A lysine on one helix of the target, a bacterial DUF3791 domain-containing protein, lies amid tyrosines, an aspartate and an arginine of the starting antibody Fv. The mostly helical site around it mixes charged side chains with small and nonpolar ones.

Target sequence: MAEEMISKERIDYTIDLLITMAVEEIAEDTGKSPKEILPEFYSSKTGKALYDEQTRLWCNGPSYIAELYMDELSKRKI

Starting antibody: VH: QVQLVESGGGLVQPGRSLRLSCAASGFTFSSYDMHWVRQVPGKGLEWVSGINPGGSSTVYADFVKGRFTIARDNAKNSLFLQMNSLRAEDTALYYCAKGRRPSRSGGGGLDVWGQGTTVTVSS VL: AIQMTQSPSSLSASVGDRVTITCRTSQTTAYFLNWYQQKPGKAPKLLIYDADYLQSGVPSRFSGSGYGTDFTLTISSLQPEDFATYFCQQDLNPPWAFGQGTKVEIK

Here is the predicted structure of the unmutated complex.
């Protein structure tokens, strides 16, 4: 119980940090503000998969996460 | 036109080595992860190995780890598979395949395939 | 390694039928699940990537769905050119893996 809570809390913190760093990279790549990007990222397939701890996407760097998101965006419209 | 052409297959005895090549054209080869996938005729597909765009990260299926080495030469638009200590169960048609996503470690499928090169391991 | 199980292993169908093929994974692959079509003597062809996106040039009668461990490929109205073997494939966690295939045959 306590050990699981501590591990989950650390993973959640890592995920939140990754989102911050990835959103900053996405902002640089798109010219949009982090304020515009953040809500869309949370609701995206990339965001959903990142919060699913079993995927272990949180073991990757922010550039990889940003690349996944940019690919997802490229599929939305011409 | 995006194209992948495999070569280097043939008949070899168990325990021997073989090197497969894949020539790529029609796209920026260095931007995409590349893969080897094999298939015994009339049977399913088996992923063998993958390599990231820069060539610094490689991954292998459990059944071939330690015997095969994937490599790429981005200056020559070429992918390679060095196969050592070949076994009868390595007999298959070997495909070269390109990742769809221009990223480090794939996802999004294998969007271009070659026609394959046949490897037969028999005494 | 993630185990990939397709159902059914084979099926017989008529032109015009709705065909559903399932893929189940031993652990989550999130949306990292792709579908391929393969005809005899030909290389596989990507149909669906990332669970539900249609690859360019693939007819709209093909669709994919699912997230996590249960995925479905649907052909809404089977055509003569759709008689082939279909494979699912995960690319979330190495080693990547294919399902064993589903052969769709003429009834």
């Amino acid at each position: 119980m306590a050990e699981e809570m501590i591990s989950k809390e650390r993973i959640d913190y890592t995920i939140d940090l990754l989102i911050t760093m990835a959103v900053e990279e996405i902002a640089e790549d798109t010219g949009k503000s982090p304020k515009e990007i953040l809500p869309e990222f949370y609701s995206s397939k990339t965001g959903k998969a990142l919060y699913d701890e079993q995927t272990r996407l949180w073991c990757n760097g922010p550039s990889y996460i940003a690349e996944l998101y940019m690919d997802e965006l490229s599929k939305r419209k011409i | 036109q995006v194209q992948l052409v495999e070569s280097g297959g043939g008949l070899v005895q168990p325990g021997r080595s073989l090197r497969l090549s894949c020539a790529a054209s029609g796209f920026t080869f260095s931007s995409y992860d590349m893969h080897w996938v094999r298939q015994v005729p009339g049977k399913g597909l088996e992923w063998v190995s993958g390599i990231n765009p820069g060539g610094s990260s490689t991954v292998y299926a459990d059944f071939v780890k330690g015997r095969f080495t994937i490599a790429r030469d981005n200056a020559k638009n070429s992918l390679f598979l060095q196969m050592n200590s070949l076994r009868a169960e390595d007999t298959a048609l070997y495909y070269c395949a390109k990742g769809r996503r221009p990223s480090r470690s794939g996802g999004g499928g294998l969007d271009v395939w070659g026609q394959g090169t046949t490897v037969t391991v028999s005494s | 390694a993630i185990q990939m199980t397709q159902s059914p292993s084979s099926l017989s169908a008529s032109v015009g039928d709705r065909v559903t093929i399932t893929c189940r994974t031993s652990q989550t692959t999130a949306y990292f699940l792709n579908w391929y079509q393969q005809k005899p003597g030909k290389a596989p062809k990507l149909l669906i990537y990332d669970a539900d996106y249609l690859q360019s040039g693939v007819p709209s009668r093909f669709s994919g769905s699912g997230y996590g461990t249960d995925f479905t490929l649907t052909i809404s109205s089977l055509q003569p050119e759709d008689f082939a073997t279909y494979f699912c494939q995960q690319d979330l966690n190495p080693p990547w893996a294919f399902g064993q295939g589903t052969k769709v045959e003429i009834k």

Residues are numbered sequentially along each chain, not by an antibody scheme. All structures and outcomes here are computed predictions about the interface, not measurements.

Is heavy R101K with heavy S103I likely to harm binding? No, it is predicted to be about neutral, and the starting design stays. In CDR-H3, K101 keeps the salt bridge to target D71 but loses contact with target L68. I103 only grazes target E67, where serine packed. A positive charge at 101 may matter more than its exact shape.

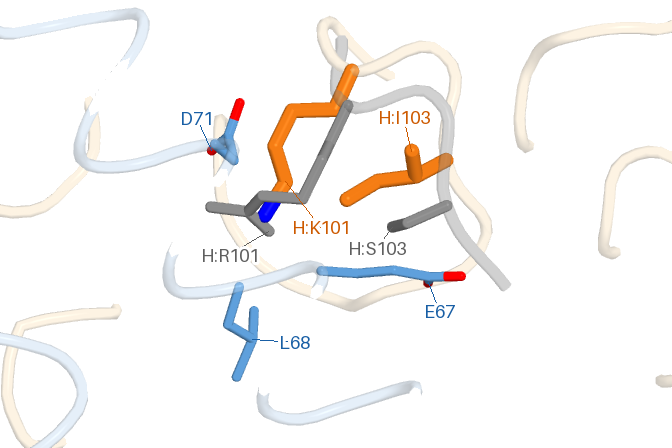
Heavy R101K and S103I beside target E67, L68 and D71, with old side chains gray, new ones orange and target residues blue. In every panel, a dashed line is a polar contact in that particular model; some don't hold up in repeat predictions, and the text doesn't count them.

True or false: with heavy R101W and light L92I, the antibody binds less well than the best design so far. True, predicted binding is far weaker. The swaps remove the charge that paired with target D71 and reshape a CDR-L3 side chain resting on target T55 and L57. The mutant cannot be placed reliably, so its contacts are unknown.

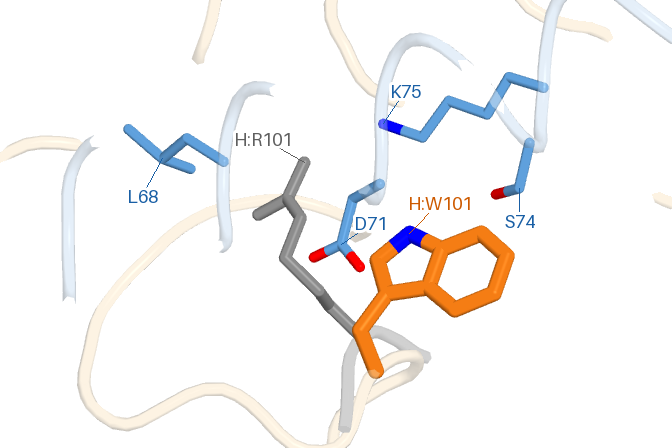
Heavy R101W beside target L68, D71, S74 and K75.

What do heavy G106A and light Y31L do to binding? They are predicted to impair it severely, leaving no dependable bound structure. Heavy G106 only brushed target Y64, whereas light Y31, in CDR-L1, lay against target K45 and A49. Leucine may be a poor substitute for that flat ring, though the alanine could also contribute.

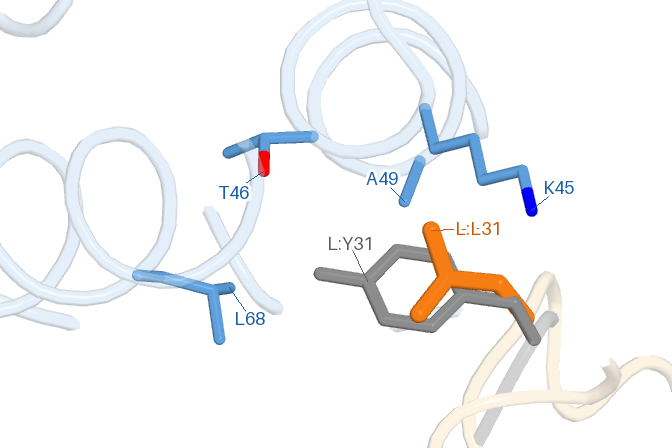
Light Y31L beside target K45, T46, A49 and L68.

Are light Y31S and Y53Q likely to be harmful? Yes, the predicted loss is large, and the binding position becomes uncertain. Both tyrosines leaned on target K45, and Y53, in CDR-L2, also on target K75. Smaller polar groups probably cover the lysines' long carbon chains less well.

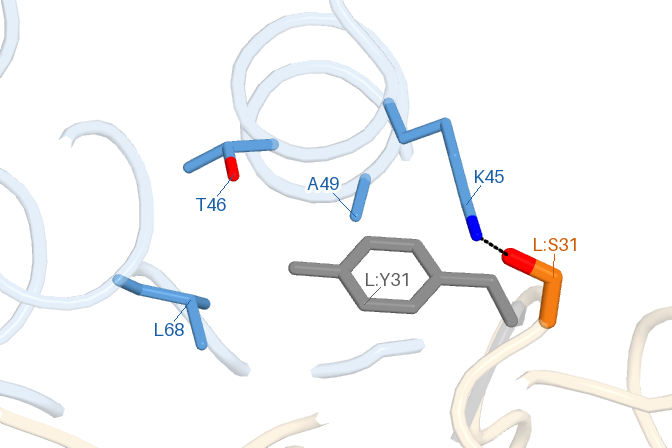
Light Y31S beside target K45, T46, A49 and L68.

True or false: heavy R100K with light Y53T weakens binding. True, it is modelled as much weaker, with no trustworthy placement. Lysine retains the charge that heavy R100 offered target D71, but not its forked hydrogen-bonding group. Threonine removes the ring from target K45 and K75. Either swap could be responsible.

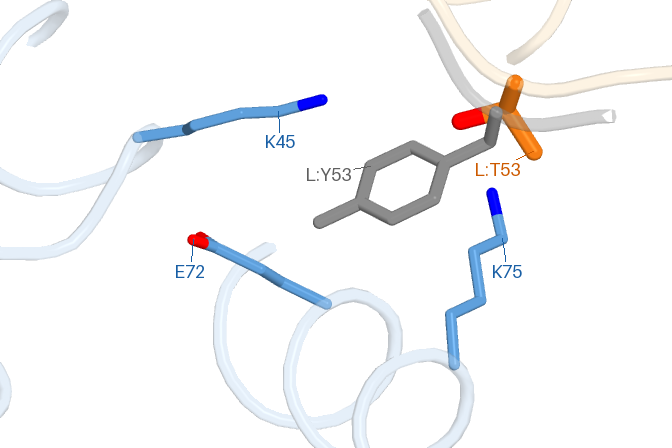
Light Y53T beside target K45, E72 and K75.

How do light T28V and Y31D affect binding? They sharply impair predicted binding, and the new contacts cannot be assigned. Valine removes a hydroxyl from the side chain touching target Q54 and T55. Aspartate might attract target K45, but it lacks the tyrosine's broad packing surface.

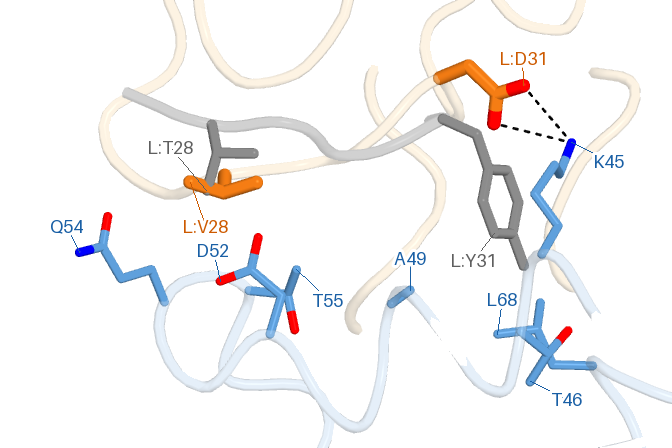
Light T28V and Y31D beside target K45, A49, Q54 and T55.

Are heavy R101N and R104Y likely to hurt binding? Yes, they are expected to hurt it greatly, and no clear complex emerges. Two positive charges disappear near target E67 and D71. Heavy R104 hardly reached the target, so the missing salt bridge from heavy R101 is the likelier cause.

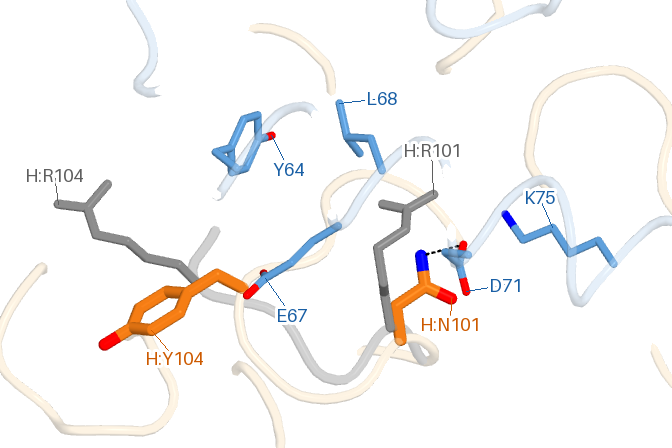
Heavy R101N and R104Y beside target Y64, E67, L68 and D71.

True or false: with light Y31R and N93T, the antibody no longer binds as well. True, computed binding falls steeply, and the mutant's position is unresolved. Light N93 only skimmed target T55. Arginine at 31 replaces a ring with a positive charge near target K45, which may repel it.

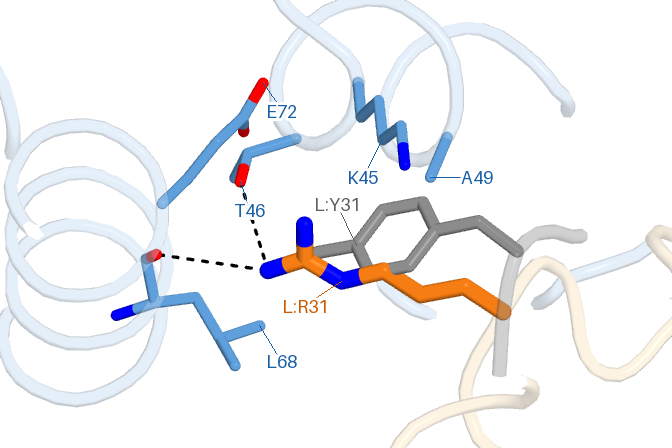
Light Y31R beside target K45, T46, A49, L68 and E72.

What do heavy S103Y and light N93G do to binding? They are predicted to impair it. Despite its bulk, Y103 scarcely meets target E67, and heavy R104 packs there instead. G93 gives up a faint contact with target T55 and may make CDR-L3 floppier.

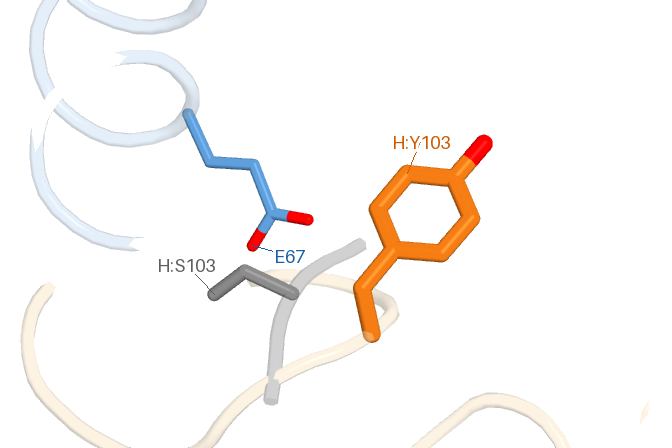
Heavy S103Y beside target E67.

Is heavy S105T with light D50N likely to be harmful? No, it is predicted to be roughly neutral, so the starting design remains the best so far. T105 still packs against target Y64 and adds a hydrogen bond to it. N50 keeps its backbone hydrogen bond to target K45, while shedding both a salt bridge to target K75 and a like-charge encounter with target D71. These gains and losses may cancel.

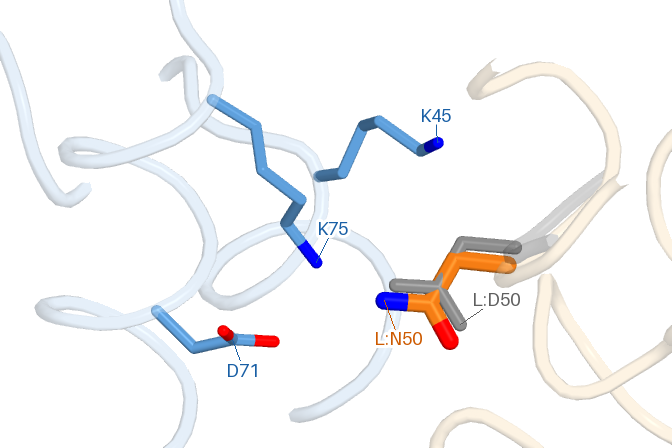
Light D50N beside target K45, D71 and K75.

True or false: heavy S105D with heavy G106A weakens binding. True, the mutant is expected to bind less well, and its placement is unreliable. S105 rested on target Y64, which G106 just grazed. An aspartate may be unwelcome on a loop facing the acidic target residues E67 and D71.

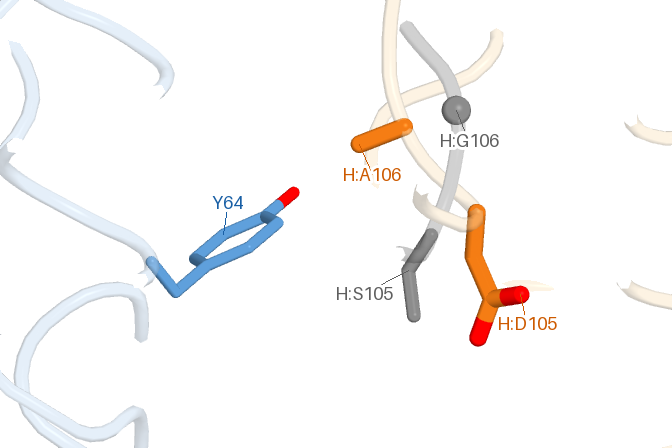
Heavy G106A and S105D beside target Y64.

How do heavy S105Y and light Y31W affect binding? They enhance predicted binding, and both are carried forward. W31 covers target T46 as well as K45 and A49, which suggests that this patch suits aromatic rings. Yet Y105 makes no lasting contact where serine met target Y64, and light D50, D52 and Y53 all lose their hold on target K45. The contacts therefore do not fully explain the gain.

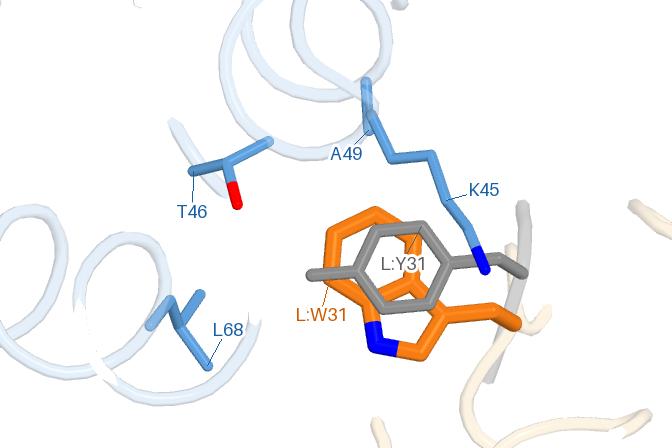
Light Y31W beside target K45, T46, A49 and L68.

Are light Y49M and Y53H likely to harm binding? Yes, predicted binding is far below that of the best design so far. Both tyrosines lay against target K75. H53 still does, but M49, in the framework, has no stable contact. Leaving the lysine less enclosed may account for part of the drop.

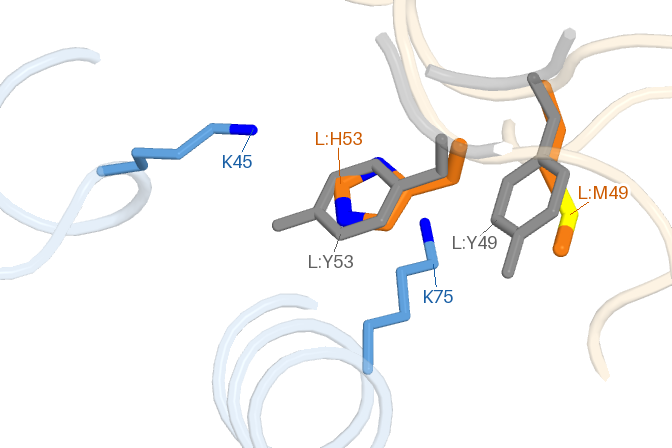
Light Y53H and Y49M beside target K45 and K75.

True or false: with heavy G106V and light D50H, the antibody binds less well. False, it is predicted to bind better, and both swaps are kept. Where glycine had no consistent contact, V106 nestles against target Y64, E67, L68 and D71. H50 trades the salt bridge to target K75 for a hydrogen bond and removes a negative charge near target D71.

Elsewhere, heavy R101 gains a salt bridge to target E67, light D52 regains one to target K45, and light Y67 hydrogen-bonds to target D52. Added packing and better charge matching plausibly both help.

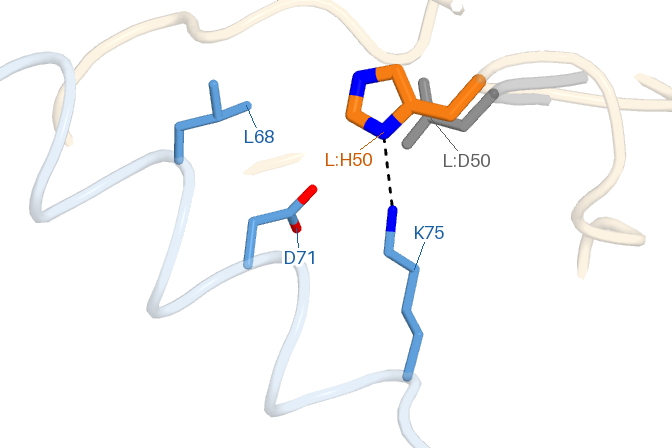
Light D50H beside target L68, D71 and K75.

What do light W31Y and Y49N do to binding? They are predicted to enhance it, and both join the best design so far. W31 had come to rest on target K45 and L68. The restored tyrosine covers target K45, T46 and A49 and hydrogen-bonds to T46. N49 replaces ring packing with a hydrogen bond to target K75. Light N93 gains a hydrogen bond to the backbone of target T55, while light Y67 loses its bond to target D52. Well-placed polar groups may outweigh bulk here, though neither swap is tested alone.

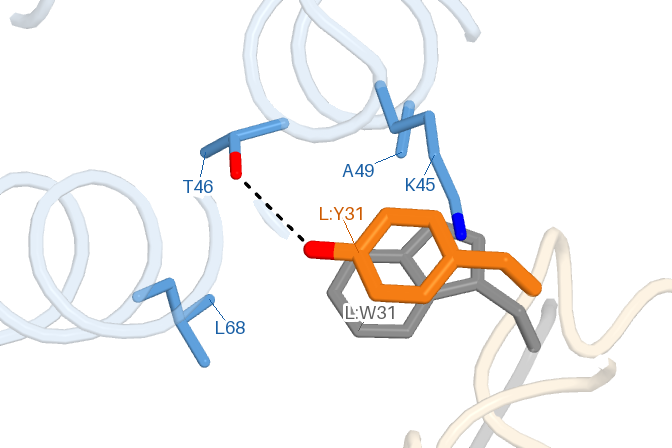
Light W31Y beside target K45, T46, A49 and L68.

Are heavy R101P and R104S likely to be harmful? Yes, modelled binding weakens, and neither is kept. Proline forfeits the salt bridges to target E67 and D71 and only brushes the latter. S104 keeps the backbone hydrogen bond to target E67 and adds another, and light H50 gains a backbone hydrogen bond to target K45. These apparently cannot compensate, especially as heavy Y105 loses the packing on target S63 and the bond to the backbone of target Y64 that it had acquired.

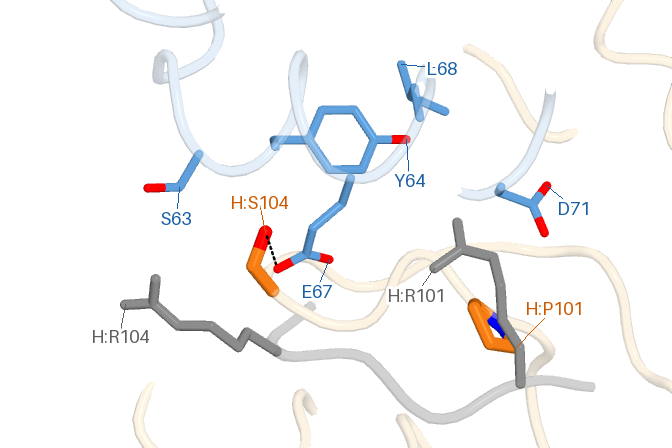
Heavy R101P and R104S beside target S63, Y64, E67, L68 and D71.

The best design overall carries heavy S105Y and G106V with light Y49N and D50H, and light 31 is tyrosine again. It is predicted to bind far better than the start, through a confidently modelled interface.

Final antibody: VH: QVQLVESGGGLVQPGRSLRLSCAASGFTFSSYDMHWVRQVPGKGLEWVSGINPGGSSTVYADFVKGRFTIARDNAKNSLFLQMNSLRAEDTALYYCAKGRRPSRYVGGGLDVWGQGTTVTVSS VL: AIQMTQSPSSLSASVGDRVTITCRTSQTTAYFLNWYQQKPGKAPKLLINHADYLQSGVPSRFSGSGYGTDFTLTISSLQPEDFATYFCQQDLNPPWAFGQGTKVEIK

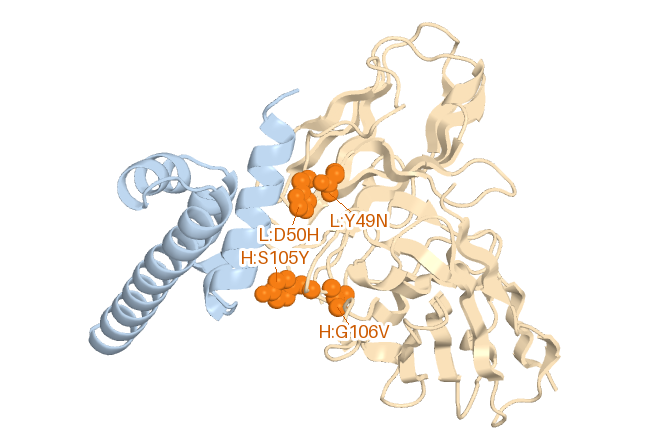
The final complex, with the target pale blue, the antibody pale orange and side chains that differ from the start as orange spheres.

On the heavy chain, the predictions favor positive charge facing the target's acids: R100 at target D71, and R101 at target E67 and D71. Lysine is tolerated at 101. A small S103 hydrogen-bonds to target E67, and Y105 lies across target S63, Y64 and E67. V106 arrives in an improved mutant, but its packing is not among the final contacts.

On the light chain, they favor an aromatic ring at 31 over target K45, T46 and A49, with light D52 pairing with that lysine. Target K75 suits uncharged hydrogen-bond partners at 49 and 50, plus tyrosine at 53. Light F32 and L92 supply nonpolar packing around target L57, while light T28 and N93 meet target T55.

Since all swaps come in pairs, blame is tentative. Still, the predictions argue against nonaromatic residues at light 31, replacing light Y53, removing the charge at heavy 101, and placing aspartate at heavy 105 or alanine at heavy 106.